Substitutions in a minibinder against an SCF E3 ubiquitin ligase subunit

The binder covered a largely helical surface in the C-terminal half of its target, a eukaryotic subunit of the SCF E3 ubiquitin ligase complex. This surface combined aliphatic and aromatic side chains with a loop and several charged patches.

Target sequence: MVRLCSSDNKEFVVDNDIAERSILIKNMLGDLGDSEATIPLPKVSGAILSKIIEYMTYHRNDPPASDDDTVTDITAWDSEFIKLDQGTLFEIILAANYMDIKSLLDLGCKHVADMIKGKSVEELRTLFSIENDFTPEEEERIRKENSWLE

Starting binder, 68 residues: MKDLLRYLLKKLKKLNTNSKKYKEIIEEIEEFLKKYEGADEDEPEVRREIYKLIIRALAFIGNYLANQ

A model of the two together, with the target as the first chain:
């Protein structure tokens, strides 16, 4: 069992095999030796950490986490899991990068591409929050950059 | 946010594509990081520009992974 502590001091107890889906945590456990220590995750809120633990729990039986494998099949569960509002999705992506969970980062990348695909300029404006949004020229650039003819 | 952008830049370079679109986004990210070296990323204008670049980079990577 591994004890994790979020940025807002929420604690989670997670089986070792689940927690080690994060390369960050795996390395910290290797450095600590004994799993009794509480691992602080100061860049991840409790709400986001809870979502990430759900992901790691579902994927606990995947092949060992690795830096050199970029492809895992997207399951129906993954597709439903990543249907998050834009703000939550962004926080998940930030946390996946911090915790070094490459499959989750890739899932997030794919979902961002899907969210942008086929959107009008007005829809993109809503998607990315209005007050600091892209200019119409930038939105058109994103549309063109995301227009893959395969 | 800067850390994620640096990671995405590294990932974009590893995609090993000669696409003009990839070269352009890589150059834009590199120019941004050089221009704003040492800048406070909590500055509203800097934060917004980082966010925009991150979204574009994520979309590029996501499209690449979907089309492999």
């Amino acid at each position: 069992m591994v004890r994790l502590c979020s940025s807002d001091n929420k604690e989670f107890v997670v089986d070792n095999d689940i927690a080690e889906r994060s390369i960050l945590i795996k390395n910290m456990l290797g450095d600590l030796g004994d799993s009794e220590a509480t691992i602080p995750l100061p860049k991840v809120s409790g709400a986001i950490l809870s979502k990430i633990i759900e992901y790691m729990t579902y994927h606990r039986n995947d092949p060992p986490a690795s830096d050199d494998d970029t492809v895992t099949d997207i399951t129906a569960w993954d597709s439903e899991f990543i249907k998050l509002d834009q703000g939550t999705l962004f926080e998940i992506i930030l946390a996946a990068n911090y915790m070094d969970i490459k499959s989750l980062l890739d899932l997030g990348c794919k979902h961002v591409a899907d969210m942008i695909k086929g959107k009008s300029v007005e829809e993109l404006r809503t998607l990315f929050s209005i007050e600091n949004d892209f200019t119409p020229e930038e939105e058109e650039r994103i549309r063109k950059e995301n227009s893959w003819l395969e | 946010m800067k850390d994620l952008l640096r990671y995405l830049l590294k990932k974009l370079k590893k995609l090993n594509t000669n696409s003009k679109k990839y070269k352009e986004i890589i150059e834009e990210i590199e120019e941004f990081l050089k221009k704003y070296e040492g800048a406070d990323e909590d500055e509203p204008e800097v934060r917004r520009e980082i966010y925009k670049l991150i979204i574009r980079a994520l979309a590029f990577i996501g499209n690449y992974l979907a089309n492999q």

All structures and effects on binding described here were computed, and none was tested by experiment.

At the start, the binder's third helix made most of the contacts. Its Tyr51 and Ile54 lay against target Phe90, Leu58 against target Ile93 and Val112, and Phe60 against target Glu145 and Trp148. A script chose the substitutions, applying each set to the parent sequence, meaning the best design up to that point.

Round 1 tried L65D+Q68Y, which scored far below the parent sequence. Binder Leu65, late in helix 3, had rested on target Asp106 and Lys110, while the terminal Gln68 had no lasting contact. The variant could not be placed reliably on the target. Putting a carboxylate beside Asp106 may have been costly, although the two substitutions were not separated.

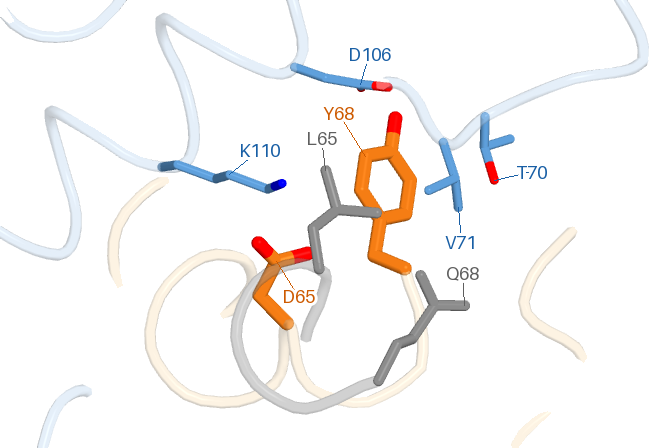
L65D+Q68Y near target Thr70, Val71, Asp106 and Lys110, with old side chains in gray, new ones in orange and target residues in blue. Throughout, dashed lines are the polar contacts of just the one model drawn; the description keeps to bonds found in a majority of the models.

In round 2, K21Q+L58I was predicted to destabilize the complex severely. Lys21, in binder helix 2, had hydrogen-bonded to the backbone of target Lys144, and Leu58 had lain on target Ile93 and Val112. No trustworthy binding arrangement emerged. Isoleucine branches close to the backbone and may have fitted this nonpolar patch poorly.

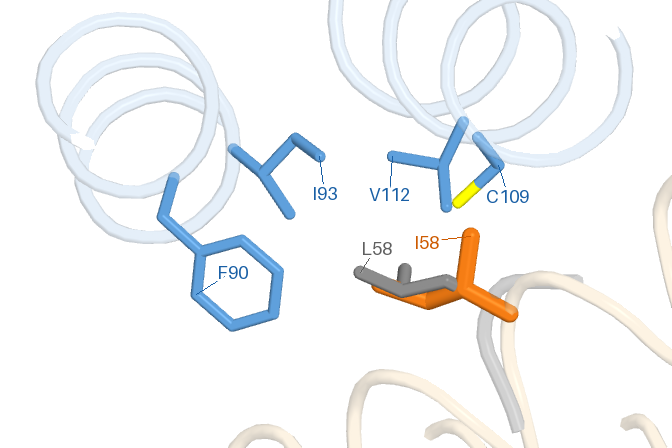
L58I with target Phe90, Ile93, Cys109 and Val112.

Round 3 made K21V+L58M, and the modelled interaction got stronger. Binder Val21 traded the hydrogen bond for contact with target Trp148. Met58 kept target Ile93 and Val112 and also reached Gly108 and Cys109, suggesting that a flexible, unbranched chain filled the patch more completely. The gain came despite the loss of hydrogen bonds from binder Tyr7 and Asn63. Both substitutions were carried forward.

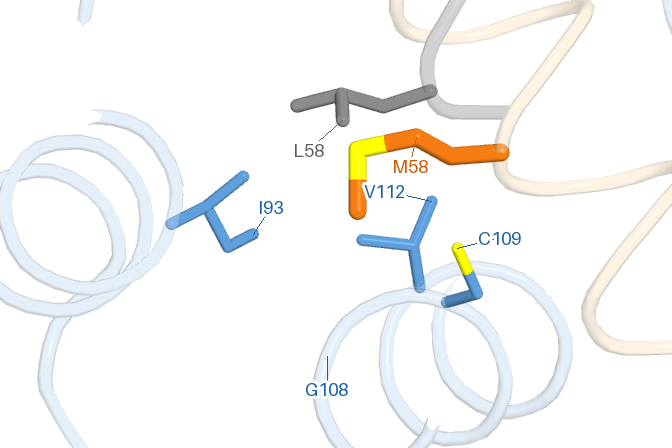
L58M with target Ile93, Gly108, Cys109 and Val112.

For L4M+L65M in round 4, the predicted effect was strongly negative. Leu4, in binder helix 1, had been seated on target Ile93, Leu94 and Asn97, and Leu65 on target Asp106 and Lys110. The variant's position on the target was uncertain. Since methionine is also nonpolar, leucine's shape probably mattered at one or both sites.

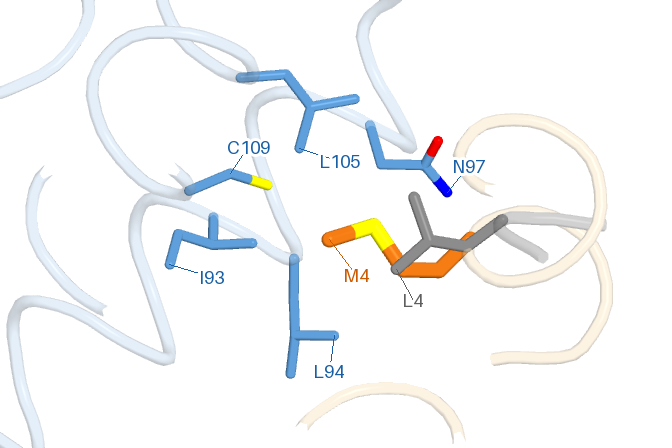
L4M with target Ile93, Leu94, Asn97, Leu105 and Cys109.

Round 5 introduced Y7N+R48Q, which scored above the parent sequence and replaced it. In helix 1, Tyr7 had leaned on target Leu105. The smaller Asn7 instead hydrogen-bonded to target Asn97, while binder Lys11 took up contact with Leu105. Position 48 in helix 3 went from grazing target Glu138 to grazing Asn132, so the new pairing of amides seemed the likelier source of the gain.

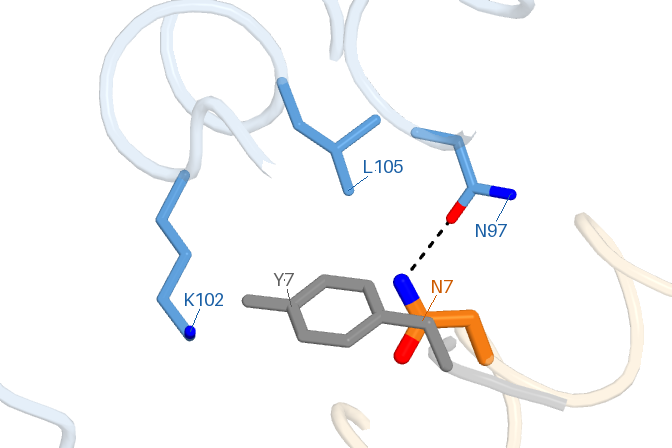
Y7N with target Asn97, Lys102 and Leu105.

With Q48R+K52F in round 6, the modelled interaction was essentially unchanged. Binder Arg48 formed a salt bridge with target Glu138 and a hydrogen bond to the Asp133 backbone. One helical turn along, Lys52 had lacked a steady partner, whereas Phe52 met target Phe134, Glu138, Arg141 and Ile142. However, binder Tyr51 left target Glu131 and binder Ile55 left target Phe128, which may have cancelled the additions. The pair was not kept.

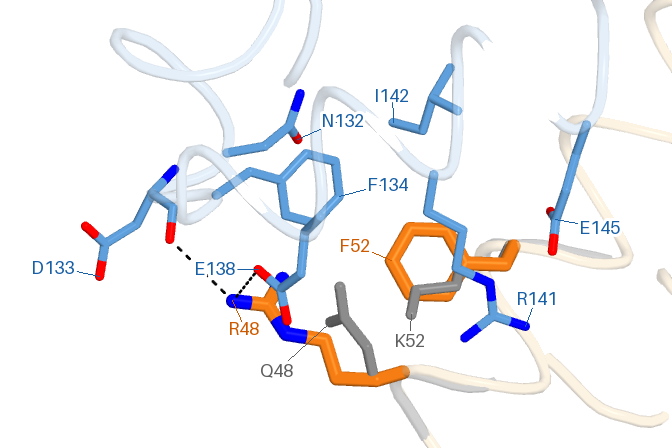
Q48R+K52F with target Asp133, Phe134, Glu138, Arg141 and Ile142.

Round 7, Q48R+A66D, scored about level with the parent sequence, which was retained. This time binder Arg48 found no consistent partner. Near the end of helix 3, Asp66 made fuller contact with target Lys110 than alanine had, but also lay near target Asp114, so attraction and repulsion may have balanced.

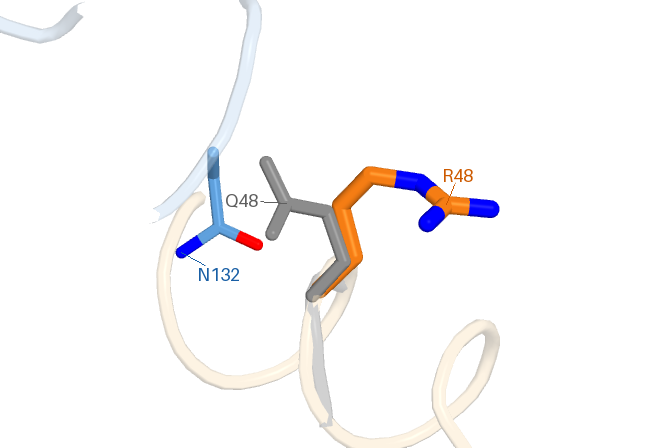
Q48R with target Asn132.

In round 8, K11Y+M58K made the modelled interaction much weaker. Binder Lys11 had touched target Leu105 and formed a salt bridge with Asp106, while Met58 had covered target Ile93, Cys109 and Val112. The variant gave no dependable pose. Removing a charge pair and placing a charge on a nonpolar patch were both plausible causes.

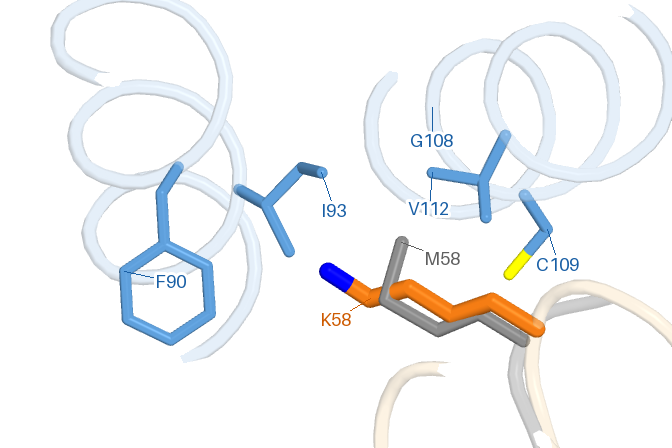
M58K with target Phe90, Ile93, Gly108, Cys109 and Val112.

Round 9 tested L8I+Y51A, with a large negative predicted effect. Leu8 in helix 1 had only brushed target Cys109, but Tyr51 had lain against target Phe90 and Glu131. The new complex was too uncertain for its contacts to be read. Losing the aromatic ring was a likely cause, though isoleucine could also have disturbed the binder's own helix packing.

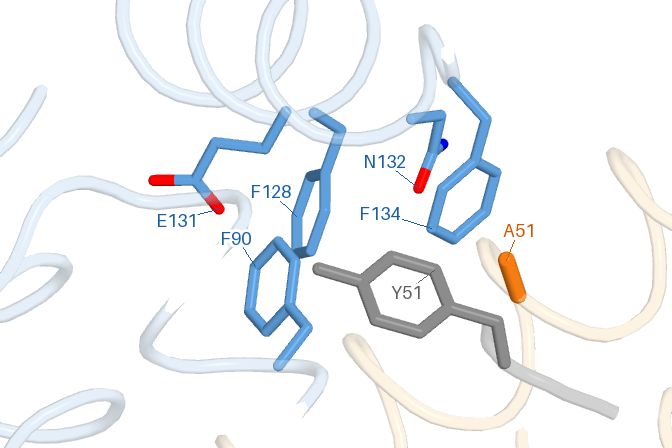
Y51A with target Phe90, Phe128, Glu131, Asn132 and Phe134.

D3Y+K14Y, both in helix 1, scored far below the parent sequence in round 10. Tyr3 made only glancing contact with target Lys43 and Asn97, as Asp3 had, and position 14 had no regular partner in either form. Binder Tyr51 lost its contact with target Glu131, but these small differences did not explain so large a drop.

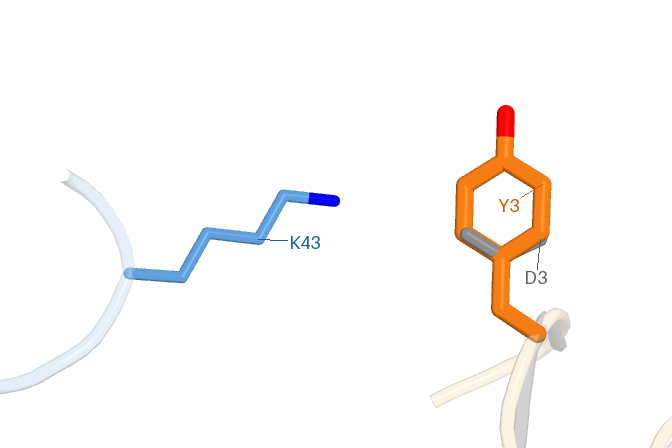
D3Y with target Lys43.

In round 11, M58E+A59V was predicted to destabilize the complex. Binder Glu58 contacted target Ile93, Cys109 and Val112, just as methionine had, but a carboxylate there would probably shed water without gaining a countercharge. Next to it, Ala59 had lightly touched target Val112, Ala113 and Ile116, whereas Val59 met Asn146. New contacts from binder Val21, Tyr51 and Phe60 did not make up the difference.

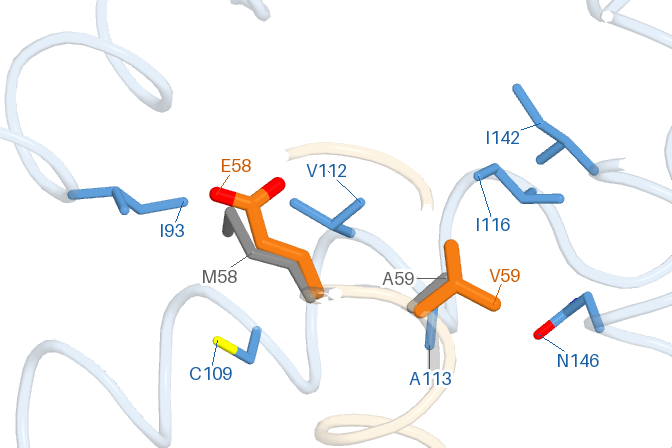
M58E+A59V with target Ile93, Cys109, Val112, Ala113, Ile116 and Asn146.

Round 12 combined K52F+I54N, and the predicted effect was positive. In place of the unengaged lysine, binder Phe52 settled among target Leu124, Ile130, Phe134 and Ile142, a wholly nonpolar set of neighbours compared with its partly charged surroundings in round 6. Asn54 kept isoleucine's contact with target Phe90, which binder Leu4 and Met58 now reached too. Burial of the new ring may have driven the gain, but K52F had brought no net benefit alongside Q48R, so it could not take the credit alone. Both substitutions entered the parent sequence.

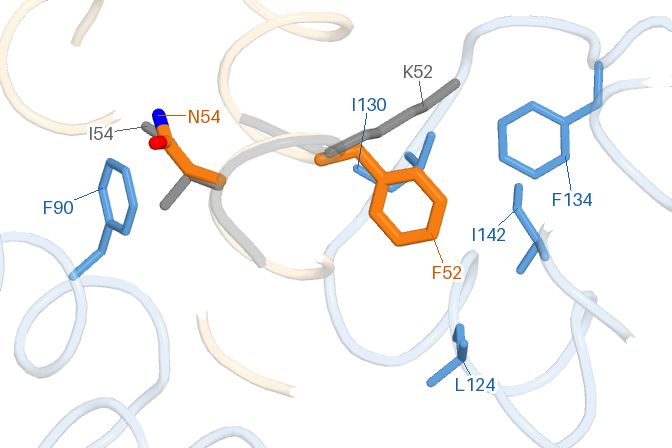
K52F+I54N with target Phe90, Leu124, Ile130, Phe134 and Ile142.

Round 13 restored two starting residues through N7Y+Q48R, and the modelled interaction got weaker. Binder Tyr7 lay on target Asn97 and Leu105 but lacked the hydrogen bond to Asn97, and binder Lys11 lost Leu105. Gln48 had by now been resting on target loop residues Ile130 and Asn132, which Arg48 left for Phe134 and a salt bridge with Glu138. The result agreed with round 5, again without separating the two positions.

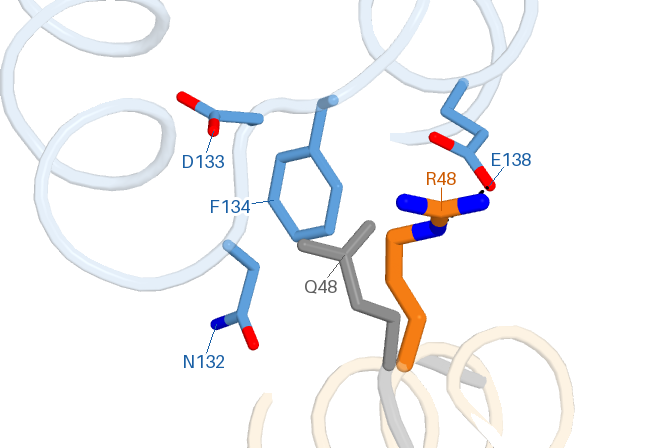
Q48R with target Asn132, Asp133, Phe134 and Glu138.

The predicted effect of N63W+A66D in round 14 was neutral, and neither was kept. In helix 3, Trp63 preserved asparagine's contact with target Leu149 and added Trp148. Asp66 again touched target Lys110 while lying near Asp114. Any benefit from the larger ring may have been offset by that like charge or by contacts lost at binder Val21 and Glu28.

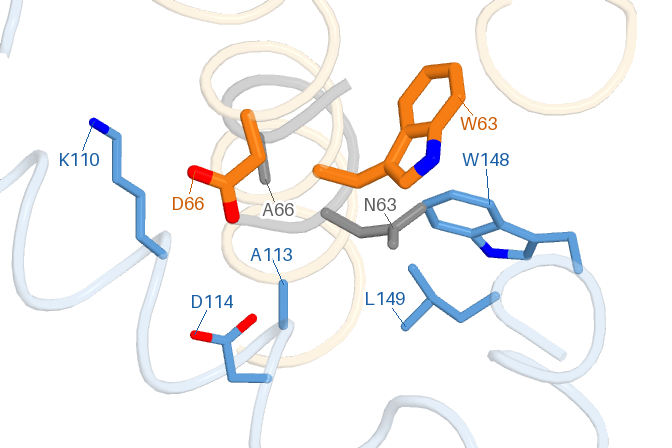
N63W+A66D with target Lys110, Ala113, Asp114, Trp148 and Leu149.

Round 15 tried Y51E+R56A, which was predicted to destabilize the complex greatly. Binder Tyr51 had spanned target Phe90, Phe128 and Ile130, and Glu51 held on to none of them. Arg56 had lain along target Ile142 and paired with Glu145, which Ala56 scarcely reached. The combined loss of aromatic packing and a salt bridge probably accounted for the drop.

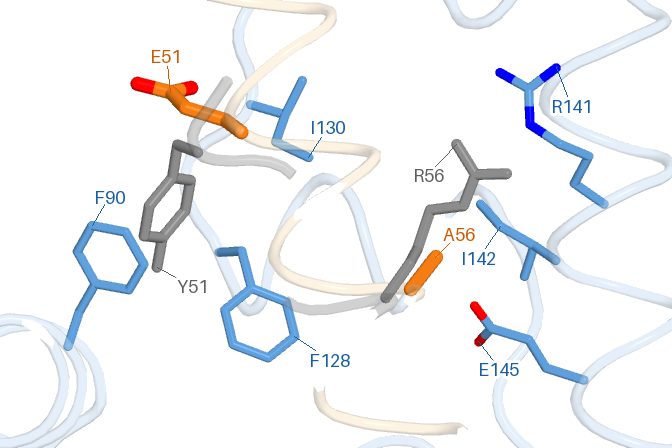
Y51E+R56A with target Phe90, Phe128, Ile130, Arg141, Ile142 and Glu145.

In round 16, E28D+Q48R scored about the same as the parent sequence and was not adopted. Glu28 in helix 2 had formed a salt bridge with target Arg141, while also sitting near Glu145, and the shorter Asp28 lost both. Binder Arg48 paired with target Glu138, and binder Glu49 with Arg141, so these charge pairs may have compensated for the lost bridge and some lost packing.

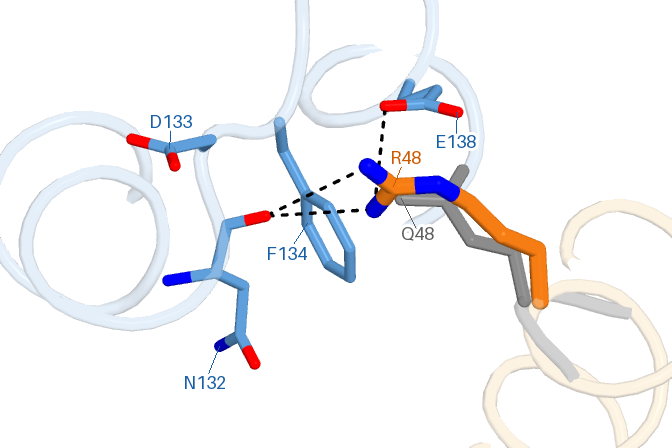
Q48R beside target Asn132, Asp133, Phe134 and Glu138.

The best design overall came from round 12 and carried Y7N+K21V+R48Q+K52F+I54N+L58M. It scored far above the starting binder, and its interface was predicted with confidence.

Final sequence: MKDLLRNLLKKLKKLNTNSKVYKEIIEEIEEFLKKYEGADEDEPEVRQEIYFLNIRAMAFIGNYLANQ

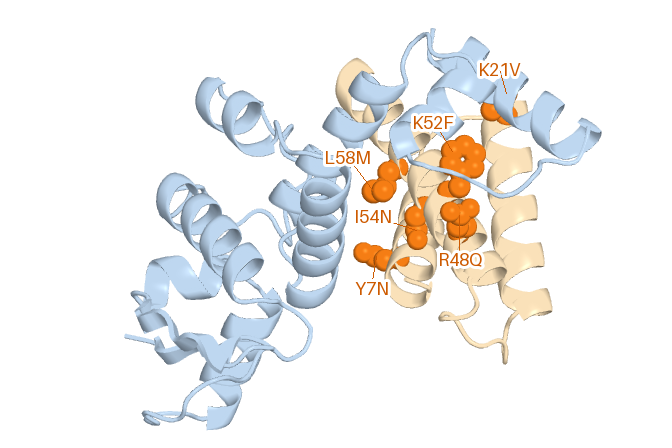
The whole final complex, with the target in pale blue, the binder in pale orange and side chains that differ from the start as orange spheres.

Taken together, the predictions favored a binder with a nonpolar face on helix 3, although substitutions always came in pairs and single-position preferences remained inferences. That face had methionine at 58 against target Phe90, Ile93, Cys109 and Val112, and tyrosine at 51 across target Phe90, Phe128 and Ile130. Phenylalanine at 52, accompanied by Asn54 and Gln48, sat among target Leu124, Ile130, Phe134 and Ile142. Leucines at binder positions 4 and 65 flanked this core. The favored polar contacts were binder Asn7 to target Asn97, binder Lys11 to target Asp106 and binder Arg56 to target Glu145.

The predictions disfavored variants that put a charge or isoleucine at 58, removed the ring at 51, replaced Leu4 or Leu65, or placed tyrosines at 3 and 14. No pair that restored Arg48 or introduced Asp66 improved on its parent, even when it added contacts.